Student: How does a small helical protein grip a surface where aromatic rings, charged side chains and exposed backbone lie side by side? The rings favor burial, but polar groups need new partners when they lose their water. Our target is a SET domain-containing protein from Euteleostomi.

Its sequence is: MALPQGTYETLDDIPAHVWKGLPNSMKLGPSAVNPNRIGVWASRLIPKGKRFGPFVGERKKRSQVTSNVYMWEVYFPASGWMCVDATDPMKGNWLRYVNWARSSQEQNLFPLEINRAIYYKVLRWKPRFKKNKNPHCCIIS

The starting minibinder, of 66 residues, is: MTADEELYERLKARALERFPDTAESLALIEELLREIIEYVVPDFEGSEDELFHQFRNNYRRRANRQ

Co-folded model of the target and the binder:
């Protein structure tokens, strides 16, 4: 597997405000789904139904956004579809590091739009069996 | 038919009126609606229109990732 140039993220690239906003129950580290990226890992069991948010980013028109990796489209009645874009790490919070699911079986977070902001809701983030000792990687779809 | 099944069918009918008539779109609609019924509806306090908005936003985002 070849790692794309320019998509590599390291812990040194993470802005200080992201660390400051990180819940004590979360850690940042190499992603379970994309080793070139940083992912979010739960350090303990997070209750089903817990909501994290809002997802922080710059409000932009869709035409101003060239990548959908770190953004959410949000509908505003007066403005139409807008984007909350966290492509620039300086303009986002820790939720920008939550990775996309490759399949629904990986997913443990679901995005909710509340009052024109995106929140991440915990679905099934509990170890049912103790045979897997890996920390729980936060995955959204 | 249960209330969840009735809700699923109403939301699906709305989606089919607004989104592409393709096998790929139908599969995405059905997958997302099942997720919404299972994960969102149990503690959702908004209107059915607001619930459809949850669906629409997520449909658009997933469709745009391909």
């Amino acid at each position: 597997m070849a790692l794309p140039q320019g998509t590599y993220e390291t812990l040194d690239d993470i802005p200080a405000h992201v660390w400051k906003g990180l819940p004590n129950s979360m850690k940042l580290g190499p992603s379970a789904v994309n080793p070139n990226r940083i992912g979010v890992w739960a350090s303990r069991l997070i209750p089903k139904g817990k909501r994290f948010g809002p997802f922080v980013g710059e409000r932009k028109k869709r035409s101003q956004v060239t990548s959908n990796v770190y953004m959410w489209e949000v509908y505003f009645p007066a403005s139409g579809w807008m984007c909350v874009d966290a492509t620039d790490p300086m303009k986002g919070n820790w939720l920008r590091y939550v990775n996309w699911a490759r399949s629904s079986q990986e997913q443990n977070l679901f995005p909710l739009e509340i009052n024109r902001a995106i929140y991440y809701k915990v679905l099934r983030w509990k170890p049912r069996f103790k045979k897997n000792k890996n920390p729980h990687c936060c995955i959204i779809s | 038919m249960t209330a969840d099944e009735e809700l699923y069918e109403r939301l699906k009918a709305r989606a089919l009126e607004r989104f592409p008539d393709t096998a790929e779109s139908l599969a995405l609609i059905e997958e997302l609606l099942r997720e919404i019924i299972e994960y969102v509806v149990p503690d959702f306090e908004g209107s059915e229109d607001e619930l459809f908005h949850q669906f629409r936003n997520n449909y658009r985002r997933r469709a745009n990732r391909q």

Tutor: The binder meets that surface mainly with helices 2 and 3. All structures and binding effects here come from computational prediction, not from measurement.

Student: What does the first round, R62A in helix 3, do?

Tutor: It is inferior by the score to the start, which remains our reference, the best design so far. Binder Arg62 rests against target Ser141 and hydrogen-bonds to its backbone and side chain. Alanine's methyl group cannot make those bonds, a plausible cause, although the variant cannot be placed reliably.

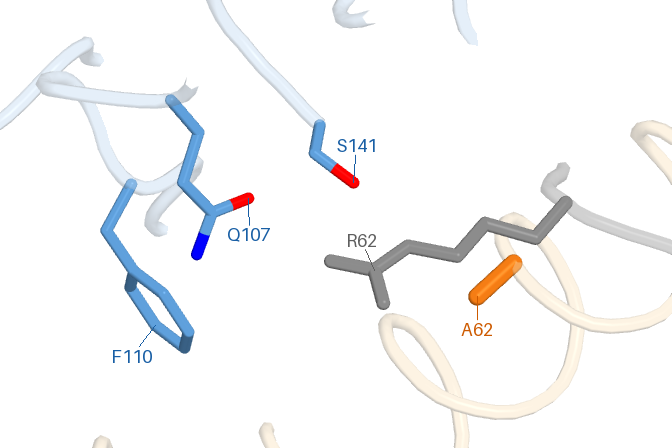
R62A is shown near target Gln107, Phe110 and Ser141, with the old side chain gray, the new one orange and target residues blue. The close-ups each come from a single predicted structure, whose polar contacts are dashed; the text counts only contacts that most of the models share.

Student: And E35Y+R62M?

Tutor: The pair is predicted to be severely damaging. It replaces binder Glu35, which lies against target Phe110, and removes the polar tip of binder Arg62. The resulting pose is uncertain, and the blame cannot be divided.

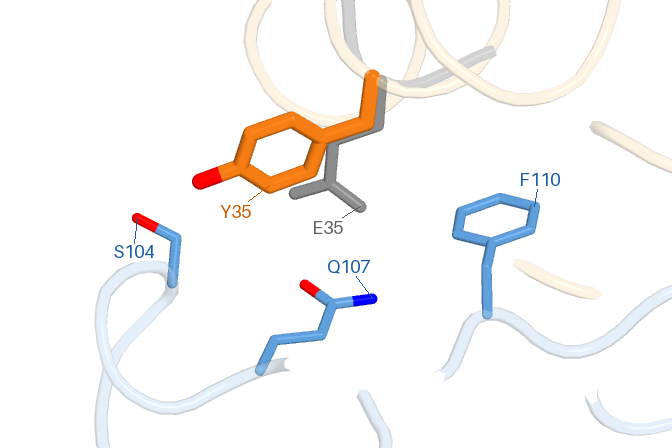
E35Y is shown near target Ser104, Gln107 and Phe110, with the variant laid onto the earlier design's pose.

Student: What about a polar replacement, R62N?

Tutor: It is also inferior by the score, again without a dependable pose. Asparagine can hydrogen-bond, but may be too short to reach target Ser141.

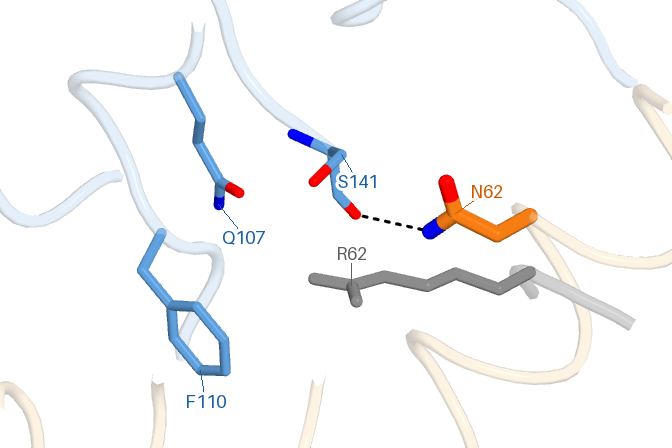
R62N is shown with target Gln107, Phe110 and Ser141.

Student: How does N57V in helix 3 fare?

Tutor: It is predicted to be advantageous and becomes the reference. Binder Asn57 hydrogen-bonds to the backbone of target Glu73, whereas valine nestles against target Trp81 and Glu113. Nonpolar contact here apparently outweighs the lost bond.

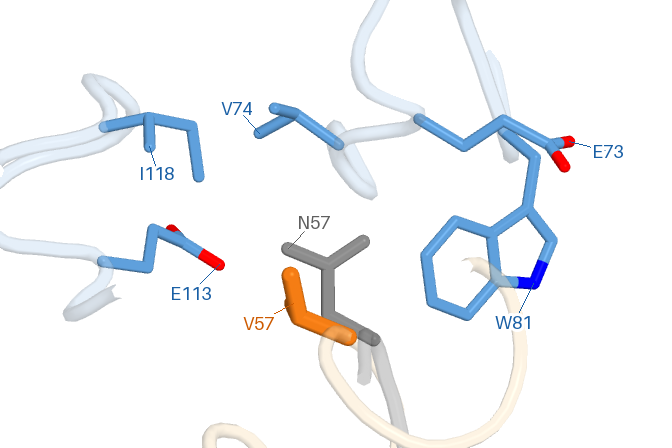
N57V is shown among target Glu73, Trp81, Glu113 and Ile118.

Student: With Val57 in place, what does N64R do?

Tutor: The score is essentially unchanged, so Asn64 stays. That asparagine hydrogen-bonds with target Asn68 and Glu73. Arginine forms a salt bridge with Glu73 and bonds to the backbone of target Met71, but also approaches the target's own Arg62. Repulsion may cancel the gains.

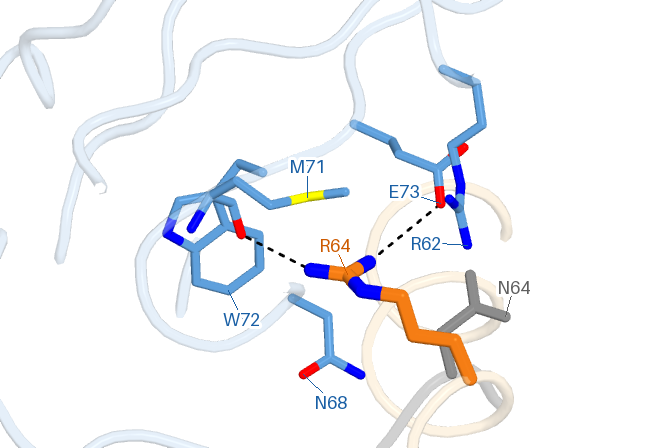
N64R is shown with target Arg62, Asn68, Met71 and Glu73.

Student: What comes of E24K+R61M?

Tutor: This variant is superior by the score, and both substitutions carry forward. Binder position 24, in helix 2, has no persistent target contact either way. At 61, methionine gives up arginine's bond to the backbone of target Met71 but lies against Met71, Trp72, Glu73 and Trp100. An uncharged chain may suit that largely nonpolar patch, though neither substitution is tested alone.

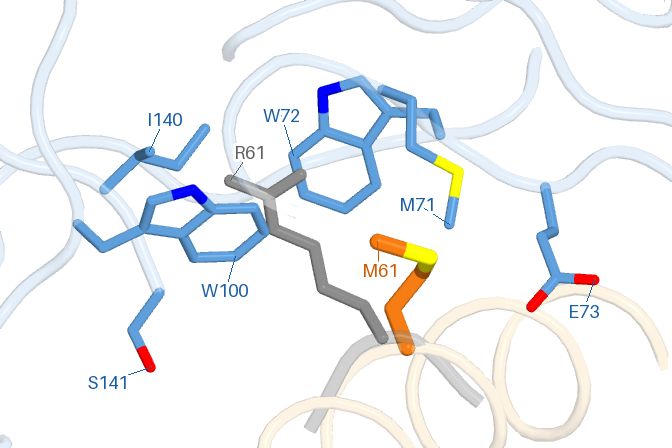
R61M is shown among target Met71, Trp72, Edit-site neighbor Glu73 and Trp100.

Student: And N58E, in helix 3?

Tutor: It is far inferior by the score. Binder Asn58 touches target Phe110 and hydrogen-bonds to the backbone of Pro111. Glutamate bonds to target Ser141 instead, and binder Glu35 and Tyr39 lose contact with Phe110. Proline's backbone offers only an acceptor, which a carboxylate cannot satisfy, and that probably contributes.

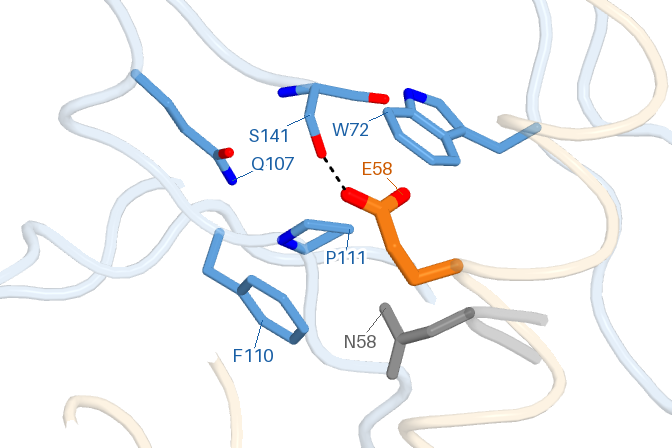
N58E is shown with target Phe110, Pro111 and Ser141.

Student: How about N58Y+R62H?

Tutor: Heavy damage is predicted. Tyrosine sits against target Phe110 and Pro111, and histidine against target Ser141, but neither keeps its predecessor's hydrogen bonds. Either loss could matter.

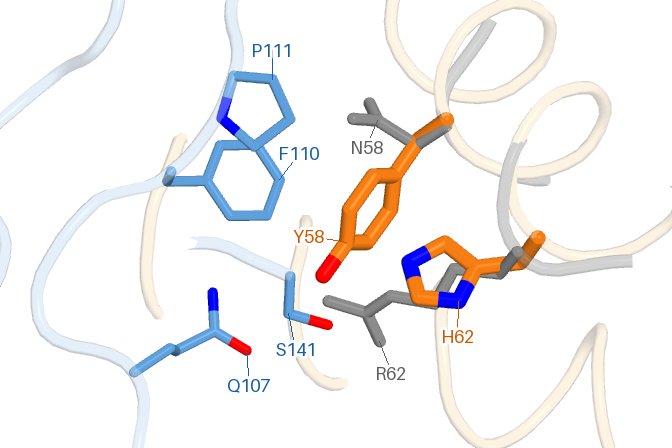
N58Y+R62H is shown near target Gln107, Phe110, Pro111 and Ser141.

Student: What does reversing a charge with R60D do?

Tutor: It is predicted to be strongly damaging. Binder Arg60, in helix 3, lies against target Trp81 and forms a salt bridge with Glu73. Aspartate loses both interactions and puts a negative charge beside that glutamate, so repulsion and lost packing are both likely causes.

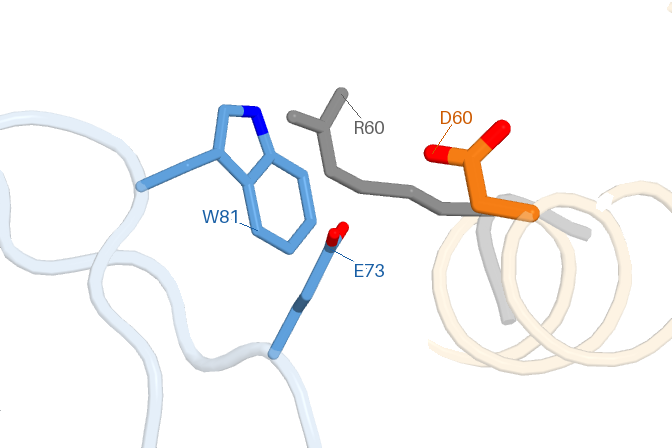
R60D is shown beside target Glu73 and Trp81.

Student: How does N58H compare with the reference?

Tutor: By the score it is greatly inferior. Histidine keeps the contact with target Phe110 and the bond to the Pro111 backbone, so its own contacts do not explain the drop. Binder Glu35 and Gln54 lose bonds to target Gln107 and Pro111, respectively, hinting that the larger ring disturbs the fit.

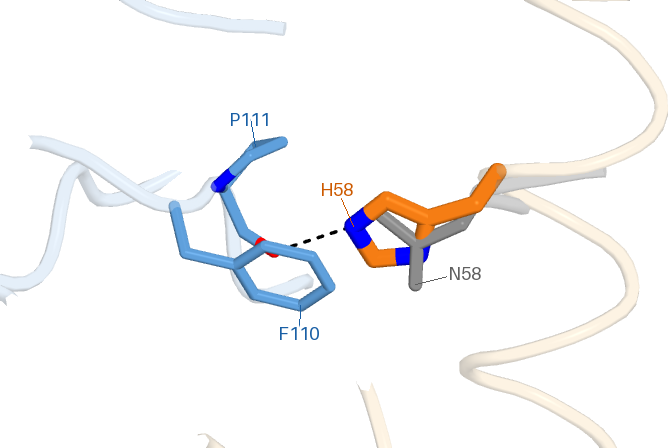
N58H is shown beside target Phe110 and Pro111.

Student: And R65S, near the binder's C-terminus?

Tutor: That round is predicted to be very damaging. Binder Arg65 leans on target Trp100 and hydrogen-bonds to Ser141, while serine only grazes target Asn68. This position seems to need reach.

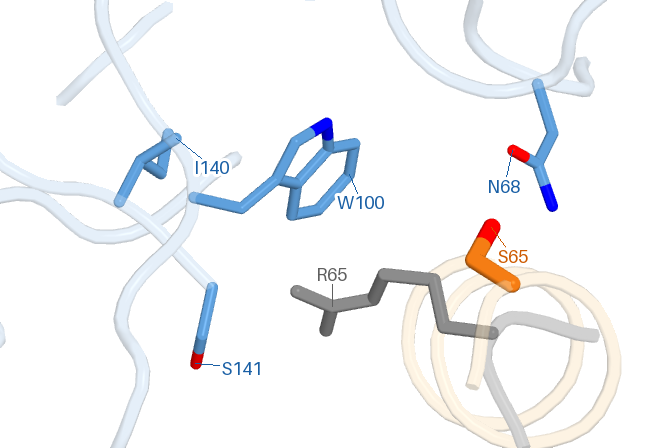
R65S is shown with target Asn68, Trp100 and Ser141.

Student: What happens in helix 2 with Y39R?

Tutor: The variant is inferior by the score. Binder Tyr39 contacts target Phe110 and Leu123. Arginine keeps Leu123 and bonds to the backbone of target Ser104 and Gln107, but loses Phe110 and the main-chain bond to target Lys121. The new bonds apparently do not repay those losses.

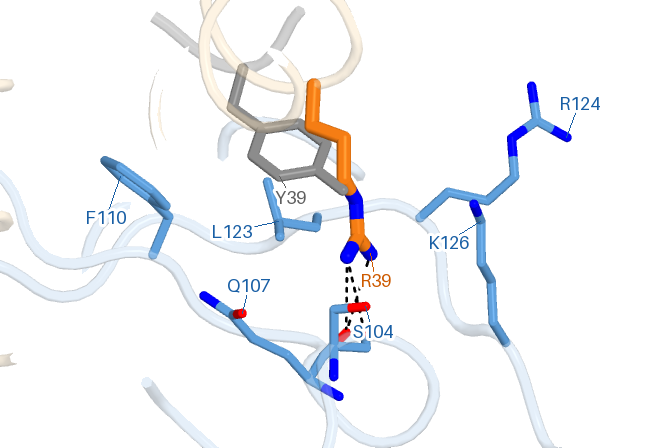
Y39R is shown among target Ser104, Gln107, Phe110 and Leu123.

Student: What does Q54E, in helix 3, change?

Tutor: It is predicted to be highly damaging, and no trustworthy pose emerges. Binder Gln54 lies against target Leu112 and hydrogen-bonds to the backbone of Pro111 and Glu113. Glutamate has nearly the same shape, but lacks the amide donor and would bring negative charge toward Glu113, which may explain the result.

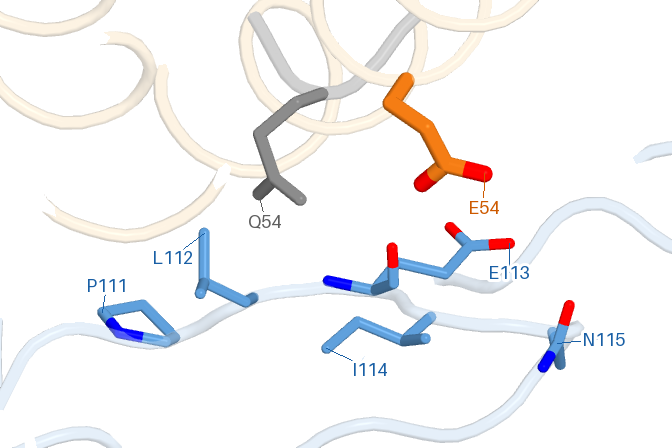
Q54E is shown with target Pro111, Leu112 and Glu113.

Student: And E35S+Y39T?

Tutor: Together they are far inferior by the score. Serine loses binder Glu35's bond to target Gln107 and scarcely reaches Phe110. Threonine retains target Leu123 and the main-chain bond to Lys121, but not Phe110. Shortening both side chains probably leaves that ring poorly covered.

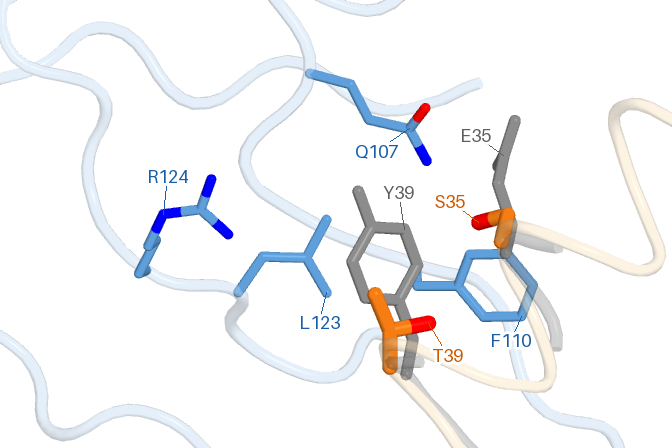
E35S+Y39T is shown near target Gln107, Phe110 and Leu123.

Student: How does M61N fare?

Tutor: It is predicted to be advantageous and joins the reference. Asparagine gives up target Met71 and Trp100, stays against Trp72 and Glu73, and hydrogen-bonds to the Glu73 backbone. Binder Arg65 also gains bonds to the backbone of target Asn68 and Met71. Pairing with this backbone appears to be worth more than methionine's broader contact.

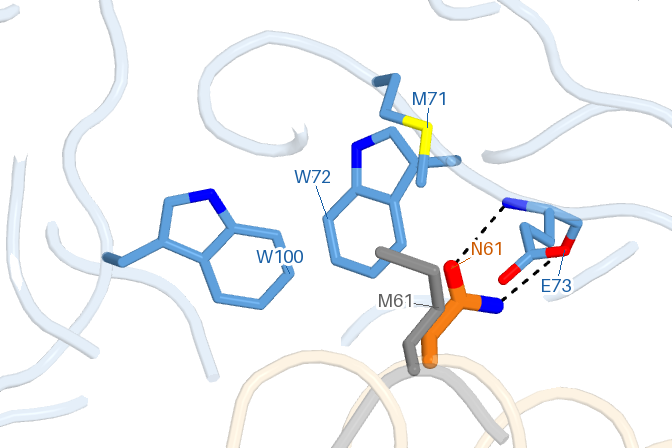
M61N is shown among target Met71, Trp72, Glu73 and Trp100.

Student: What about R56Y, on the same helix?

Tutor: It is predicted to be tolerated, with no clear gain, so Arg56 stays. The arginine only brushes target Tyr75 and Trp81, while tyrosine settles against Trp81. That extra contact seems to count for little.

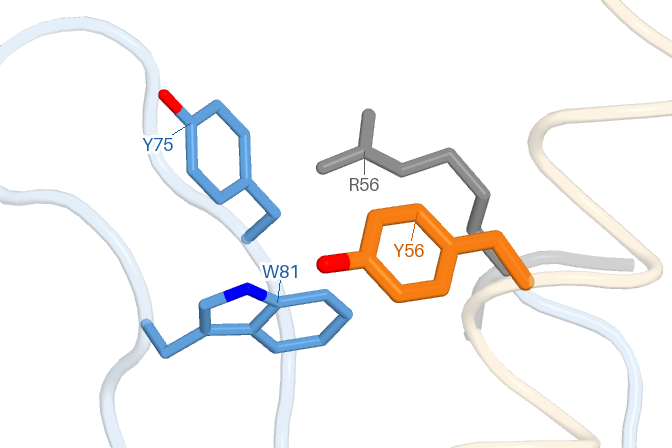
R56Y is shown beside target Tyr75 and Trp81.

Student: What do two tyrosines, N61Y+R62Y, do?

Tutor: They leave the design inferior by the score. Binder Tyr61 contacts target Trp72 and Trp100 but lacks the bond to the Glu73 backbone. Binder Tyr62 keeps the bond to target Ser141's backbone but not to its side chain. The rings may not compensate, though their separate effects are unknown.

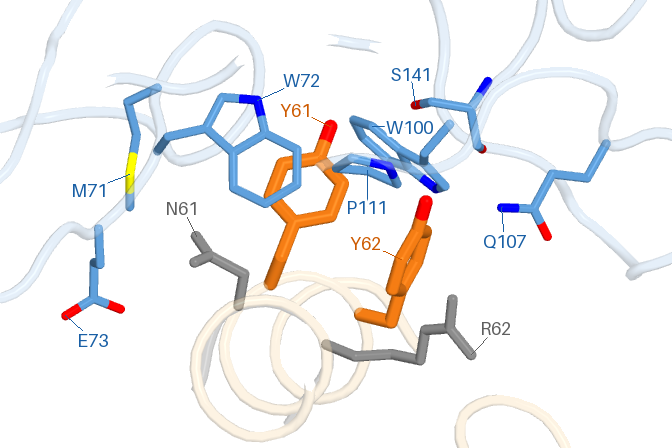
N61Y+R62Y is shown with target Trp72, Glu73, Trp100 and Ser141.

Student: And R60I?

Tutor: It is about level by the score, and the reference keeps Arg60. Isoleucine lies against target Glu73 and Trp81 without a salt bridge. Set beside R60D, this suggests that positive charge is dispensable here as long as packing remains and repulsion is avoided.

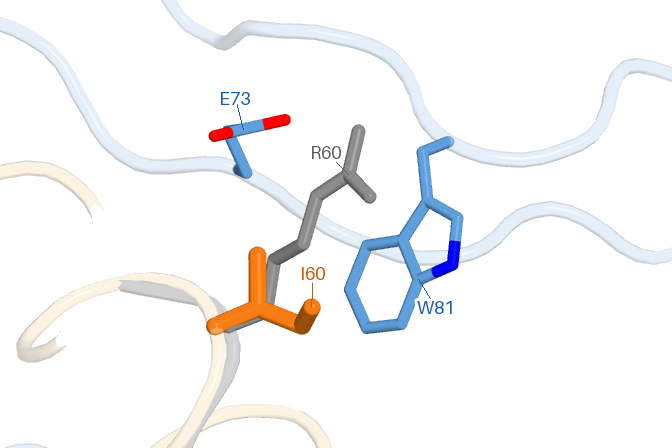
R60I is shown beside target Glu73 and Trp81.

Student: Which design is best overall?

Tutor: The one carrying E24K+N57V+R61N relative to the start. It is far superior to the start by the score, and its interface is predicted with confidence.

Its sequence is: MTADEELYERLKARALERFPDTAKSLALIEELLREIIEYVVPDFEGSEDELFHQFRVNYRNRANRQ

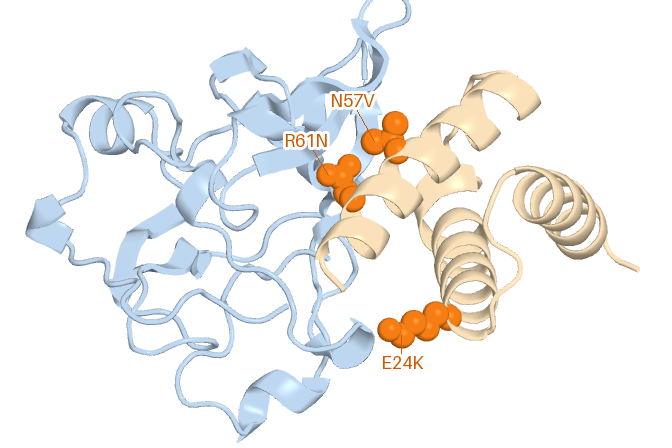
The whole final complex is shown with the target pale blue, the binder pale orange and side chains that differ from the start as orange spheres.

Student: So what does this target want from a binder?

Tutor: The predictions favor neutral amides that pair with its backbone: binder Gln54, Asn58 and Asn61 meet target Glu113, Pro111 and Glu73, respectively. Around them they favor packing, with binder Val57 against target Trp81, and binder Glu35, Ile36, Tyr39 and Val40 covering target Phe110. Binder position 60 accepts arginine or isoleucine, while 62 and 65 do best with long arginines, reaching target Ser141 and Trp100. Binder positions 56 and 64 each tolerate the one alternative tried.

The predictions argue against acidic side chains at binder positions 54, 58 and 60, rings at 58, short side chains at 62 and 65, and helix 2 substitutions that uncover target Phe110.